The target was the SaV protein, and the binding site was a largely helical surface with both nonpolar and positively charged side chains.

Target sequence: MNYGTNKHYANEYGMELNEYFKHHFSYEELAGWYTMQVLKYLVRAGKKEGESYDKDRNKALDYAGELANLSNENELTEYTTDDIMGFAQDIADDFKQWKGERNNFKSEFTKEEIKAIDERYLEFIEEV

Starting binder, a minibinder of 92 residues in four helices: SLREDFRELQSFFEYALQRILGLDEETARAAYLVFLRFFLRAMRKALEKGVSPEEAFDAALDLWLDDDPDDPDDFEALAEEAEEEEEEEEEE

Co-folded model of the target and the binder:
């Protein structure tokens, strides 16, 4: 086994992951990948240490641009990058609320209350 | 339940794919399965640390949100996972 060759090969794939997907995914799969990246960065913007809000929003914008180009090239939609960002932001806001409610539900109970509903956790959720 | 958690996650991504791209259900599922492979790898890492499956789901959500695809460390982990899957699927 060639150690130097393996490291170079891994760096190529690490540096070119999005390029690898462009060559191995169908256009539908690639579009889905870009959509998930747009949503990820819109959900995350301002929440990752070391990454500014604007930096993550620009990453989302870059992927939305790729999605708009891909969609247009394959005659899917005529949505602009800005249209996609608007749609994705609405979905990302719903996702953030859902994720926040998961955490807030757990934090609304003291340790004593959690012990009291241990075996009834599903019953509590199902009542709503 | 973990089943309901996965159903909700799938619903978000399938809705996004259909809303933004107009993909039919089968095509949206193919795209979701790509995401799911990465998500399950993140869950496996969390489970190896001894957390419950429900805790691993939330940890995997955080790992997915923290992931940057052009990070060399993340790519090396993904390449390592792909090699493991090939060996396991073909030998048994």

All structures and binding outcomes here came from computation, and none from experiment.

At the start, binder helix 1 lay against target M36, L39, I91, F95 and W98. Aspartates in helix 3 and the following loop paired with target lysines and arginines. Each new design mutated the binder in the incumbent, the best design so far, and was compared with it.

On prediction, L61->Q/F75->A made binding much weaker. Binder L61 had rested against target W98 and K99, and F75 against target A10 and L17. The variant could not be placed reliably on the target. Lost nonpolar packing was a plausible cause, but the blame could not be divided between the mutations.

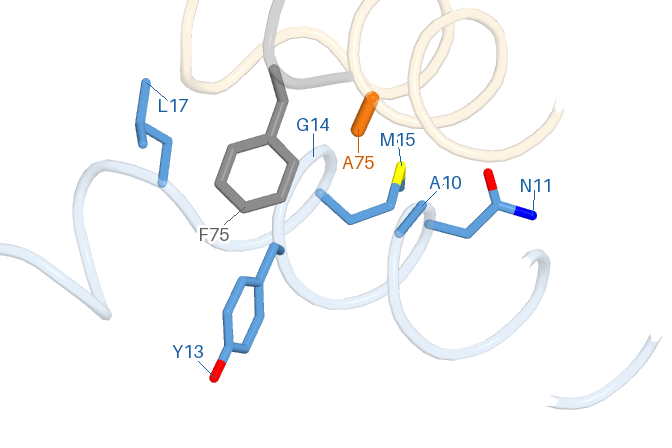
F75->A overlaid on the earlier pose near target A10 and L17, with the old side chain gray, the new one orange and target residues blue. Only one of the repeated predictions is pictured each time, with dashes for its possible hydrogen bonds; the text counts only contacts that most of the models share.

When R19->W was introduced, the computed verdict was essentially no change. The arginine in helix 1 had lain against target F87 and I91, whereas tryptophan only grazed these and target Y79. A large ring apparently offered little without close packing, and the starting design remained the incumbent.

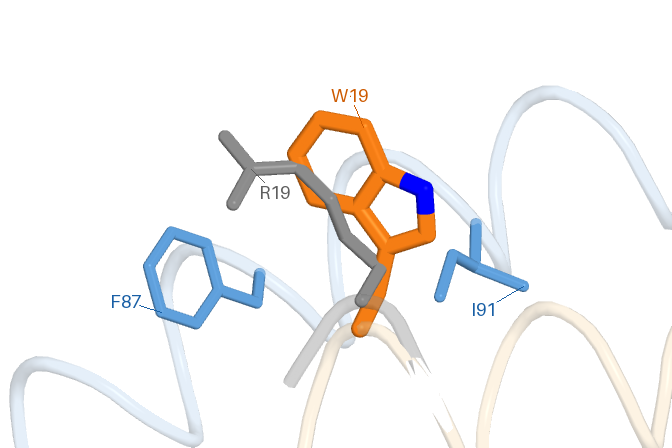
R19->W beside target F87 and I91.

For the L36->R variant, predicted binding improved, and it became the incumbent. Neither side chain at this helix 2 position touched the target consistently, so direct contact did not explain the gain. The effect may have been indirect: neighboring binder R37 gained a salt bridge to target E29, and binder F38 now met target M36.

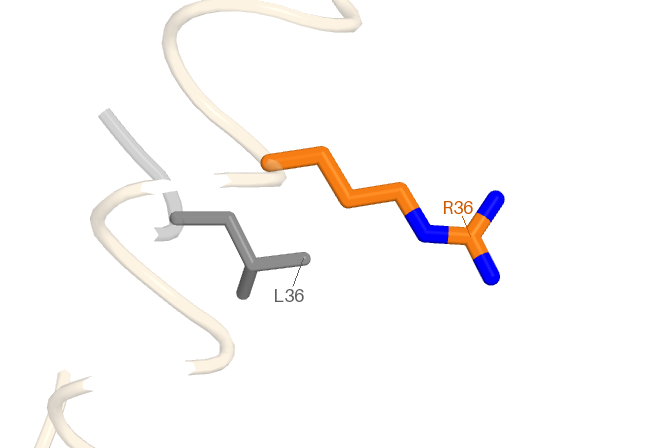
L36->R, with no target residue close enough to be drawn.

The computation for I20->M gave roughly unaltered binding. Isoleucine in helix 1 had contacted target I84, A88 and I91. The longer, flexible methionine kept I84 and A88 but exchanged I91 for target V38. This looked like an even trade within a nonpolar patch, and the incumbent stayed.

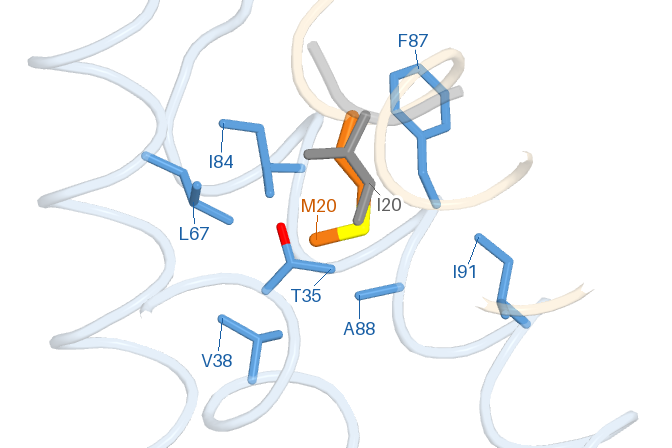
I20->M among target V38, I84, A88 and I91.

Predicted affinity after E8->R stood below that of the incumbent. The glutamate in helix 1 had both leaned on target W98 and hydrogen-bonded to it. Arginine kept only the packing. Its side chain cannot accept a hydrogen bond from the indole NH, which may have cost it in this setting.

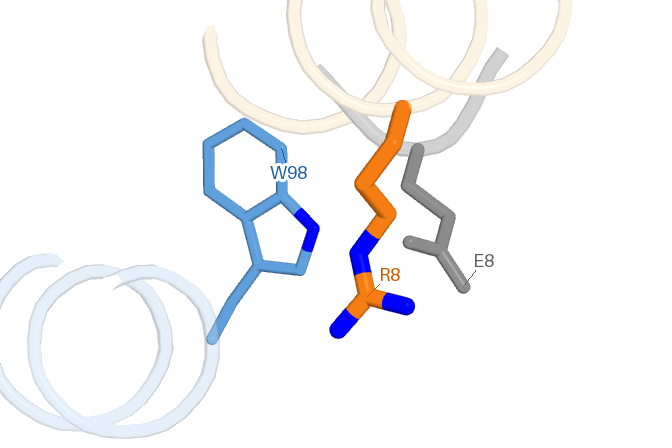
E8->R next to target W98.

By the prediction, D67->K/L78->I made binding weaker. Binder D67, in the loop after helix 3, had formed a salt bridge with target K40 and backbone hydrogen bonds to target K40 and R44. Lysine retained only the backbone bond to K40, and the pose shifted. I78 merely brushed target L17, where leucine had made no lasting contact. Charge reversal beside a lysine was the likelier cause, though it was not tested alone.

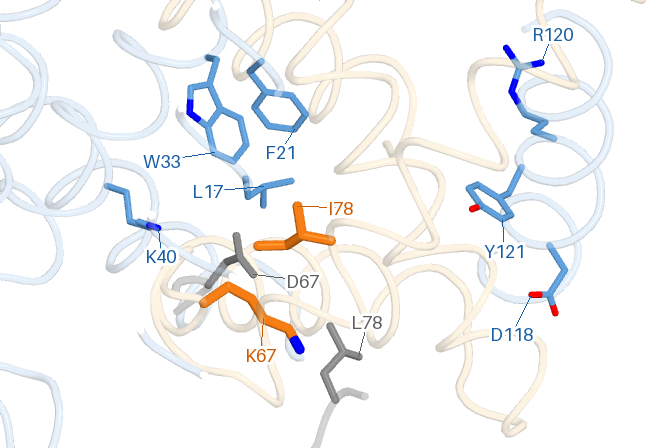
D67->K/L78->I, with target residues including L17 and K40.

With E8->R/I20->M/V51->L introduced, the computed verdict was improvement, and all three mutations entered the incumbent. R8 again lay on target W98, and M20 on target V38, I84 and A88. In a binder loop, L51 reached target F105, where valine had had no regular partner. The pose also shifted. Since neither of the other mutations had helped alone, the new leucine contact was an attractive explanation, but the three might have depended on one another.

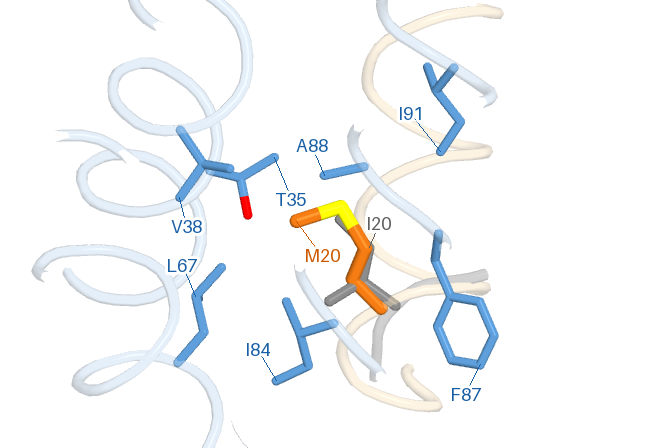
I20->M with target V38, I84 and A88 among its neighbors.

For the L21->H variant, predicted binding deteriorated sharply. Leucine at the end of helix 1 had nestled against target A31, L67 and S71. Histidine kept these, added target L70 and L76, and hydrogen-bonded to target Y27. Elsewhere, binder F38 and W64 lost contacts with target M36. The extra contacts perhaps failed to repay the burial of a polar ring among leucines.

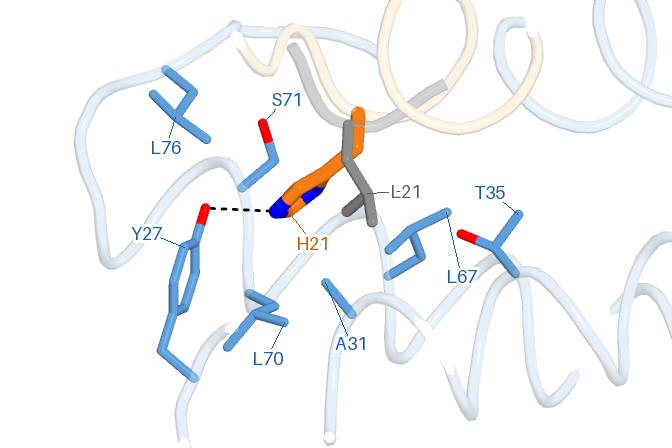
L21->H surrounded by target Y27, A31, L67, L70, S71 and L76.

The computation for L21->H/L40->R gave weaker binding. Histidine again bonded to target Y27, this time giving up target A31, and the same contacts with target M36 disappeared. Binder position 40, in helix 2, had no stable target partner as either residue. The drop was milder than with histidine alone, hinting at an indirect benefit from arginine. Neither mutation was kept.

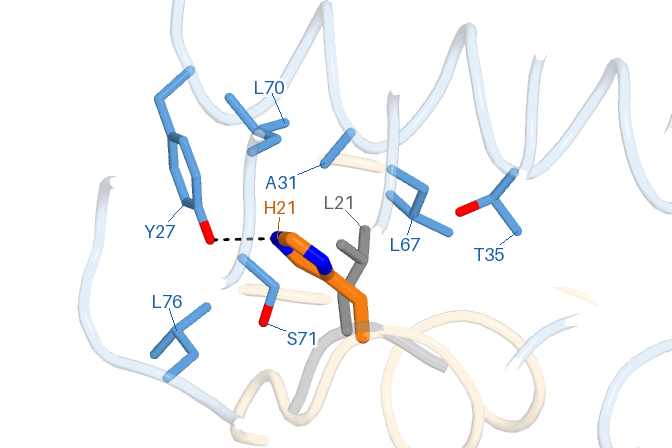
L21->H near target Y27, L67, L70, S71 and L76.

Predicted affinity after R8->P/D70->I stood far below that of the incumbent, and no trustworthy pose emerged. Binder R8 had rested on target W98, and the loop residue D70 had hydrogen-bonded to target Y41 and Y63. Proline tends to disrupt a helix, and an isoleucine side chain cannot form hydrogen bonds, so either could have been responsible.

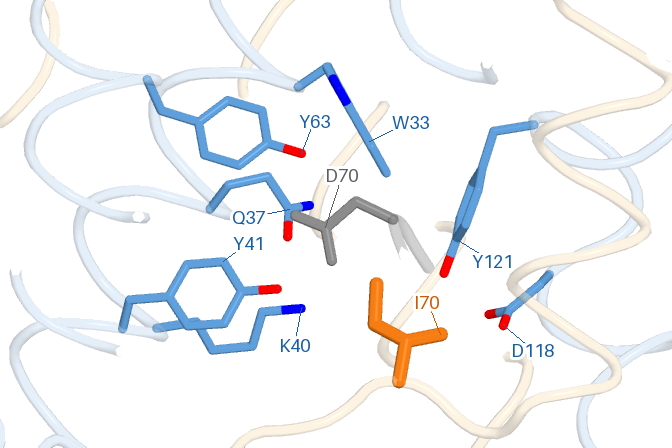
D70->I overlaid on the earlier pose, near target K40, Y41 and Y63.

On prediction, E55->D/A59->R made binding much weaker. Both helix 3 residues had lain against target F105, and A59 also against target F109. Neither replacement held a contact, and the binder moved. Aspartate may have been too short, or arginine too bulky and polar for these aromatic rings.

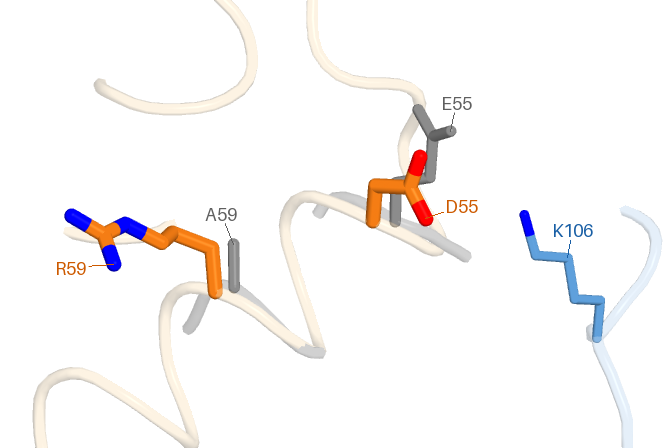
E55->D/A59->R with target K106.

When R8->H was introduced, the computed verdict was little or no change, and arginine stayed. Histidine lay against target W98 as arginine had, suggesting that either could cover the ring. Nearby, binder F12 traded target D94 and W98 for target L39 and I91.

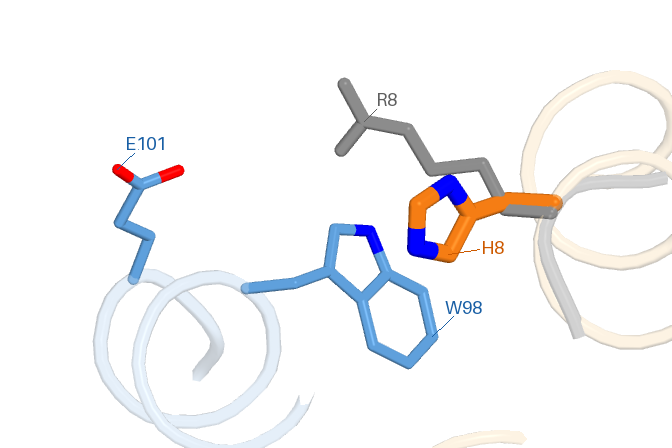
R8->H beside target W98 and E101.

For the A31->G/L40->R variant, predicted binding improved, and both mutations passed into the incumbent. Alanine in helix 2 had pressed on target E28. Glycine only skimmed target E28 and G32, while binder A30 took up contact with E28. R40, like the leucine before it, had no consistent target contact. Removing a methyl group may have let the helix settle differently, but the contacts offered no clear explanation, and neither mutation could claim sole credit.

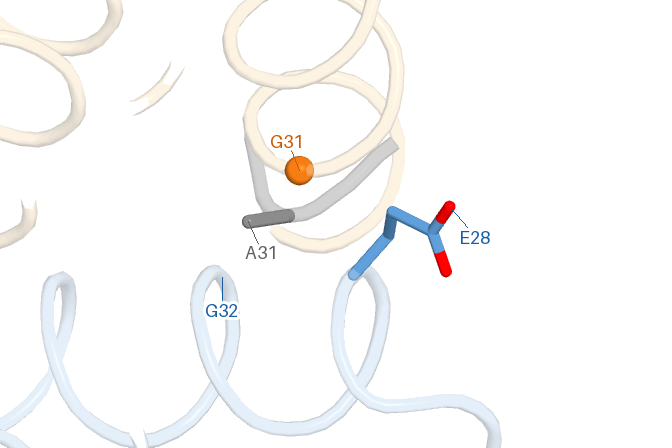
A31->G opposite target E28 and G32.

The computation for L9->D gave much weaker binding. Leucine in helix 1 had sat against target F95 and W98. Aspartate lost F95 but gained hydrogen bonds to target W98 and Y121 and a salt bridge to target R102. The pose shifted, and binder D5 lost its own bridge to R102. Stripping water from a charge beside aromatic rings probably cost more than the new bonds returned.

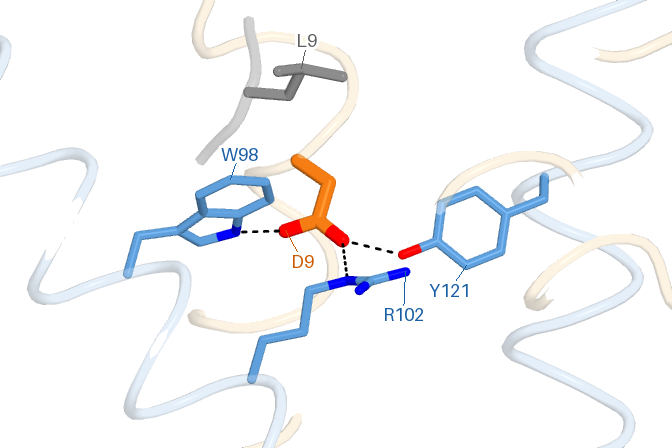
L9->D with target W98, R102 and Y121.

Predicted affinity after L21->H/F35->L/F75->Q stood below that of the incumbent. Histidine once more reached target Y27, and binder W64 again lost its hydrogen bond to the backbone of target M36. L35 preserved the phenylalanine's contact with M36, whereas Q75 gave up target A10. The result fitted the earlier histidine designs, although the other mutations could have contributed.

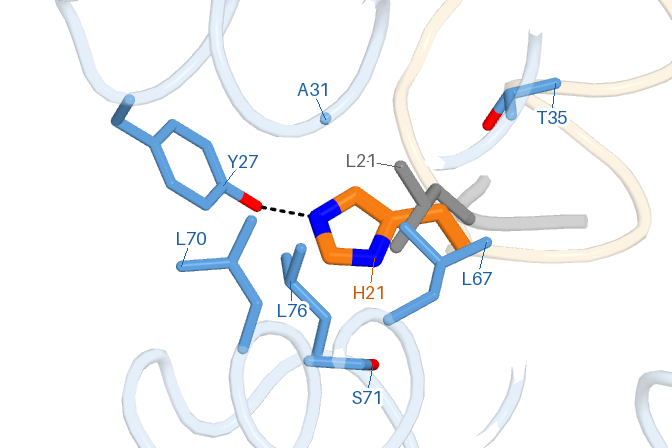
L21->H amid target Y27, A31, L67, L70, S71 and L76.

By the prediction, V34->R/D71->W made binding much weaker. Valine in helix 2 had contacted target E29 and W33, while arginine scarcely reached E29. The loop aspartate, despite lying near target E51, had formed salt bridges with target K55 and K59. Tryptophan instead lay against target N6, Y9 and L17 in a shifted pose. Losing either the valine packing or the charge pairing could have unsettled the interface.

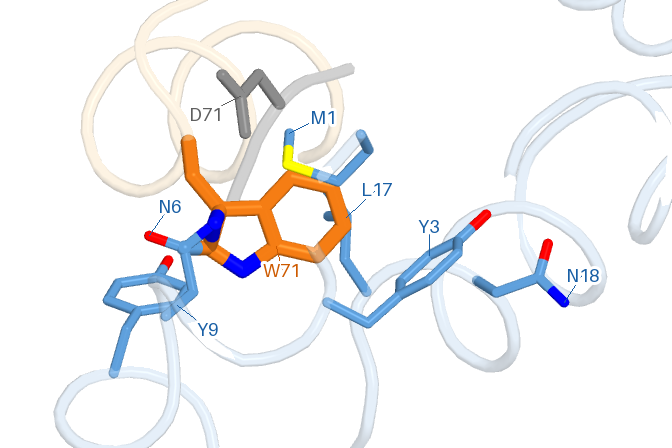
D71->W near target N6, Y9 and L17.

With A30->I introduced, the computed verdict was no appreciable change, and the incumbent stayed. Both side chains at this helix 2 position touched target E28, so the added nonpolar bulk apparently found nothing further to cover.

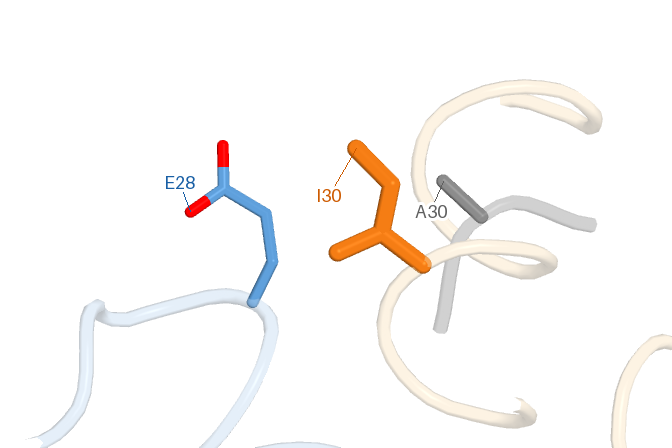
A30->I next to target E28.

The best design overall therefore carried E8->R/I20->M/A31->G/L36->R/L40->R/V51->L. It had a confidently modelled interface and was predicted to bind far better than the starting design.

Final sequence: SLREDFRRLQSFFEYALQRMLGLDEETARAGYLVFRRFFRRAMRKALEKGLSPEEAFDAALDLWLDDDPDDPDDFEALAEEAEEEEEEEEEE

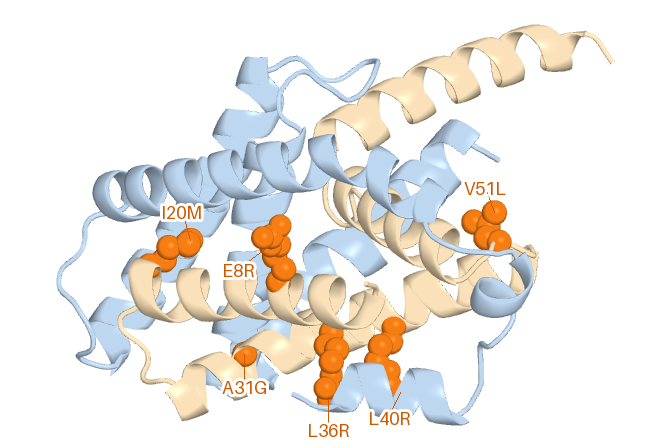
The final complex, with the target pale blue, the binder pale orange and side chains that differ from the start as orange spheres.

Taken together, the predictions favored a nonpolar face on binder helix 1: L9 and F12 against target F95 and W98, F13 against target M36 and L39, isoleucine or methionine at position 20 against target I84 and A88, and L21 against target A31 and L67. In helix 3, binder L61, W64 and L65 extended this packing across target K40, F95, W98 and K99.

Beside this core, the models favored acidic side chains. Binder D5 and D58 paired with target R102, D62 with target K99, and D66, D68, D71 and D73 with the cluster of target R44, K48, K55 and K59. Binder positions 8, 19 and 30 tolerated some substitutions, and arginine was favored at position 36, away from direct contact.

The predictions argued most clearly against aspartate at binder position 9 and histidine at position 21, where new hydrogen bonds did not make up for replacing leucine. With less certainty, because the mutations came in combinations, they also argued against removing the loop aspartates, putting proline in helix 1, or disturbing the packing at binder positions 34, 55, 59, 61 and 75.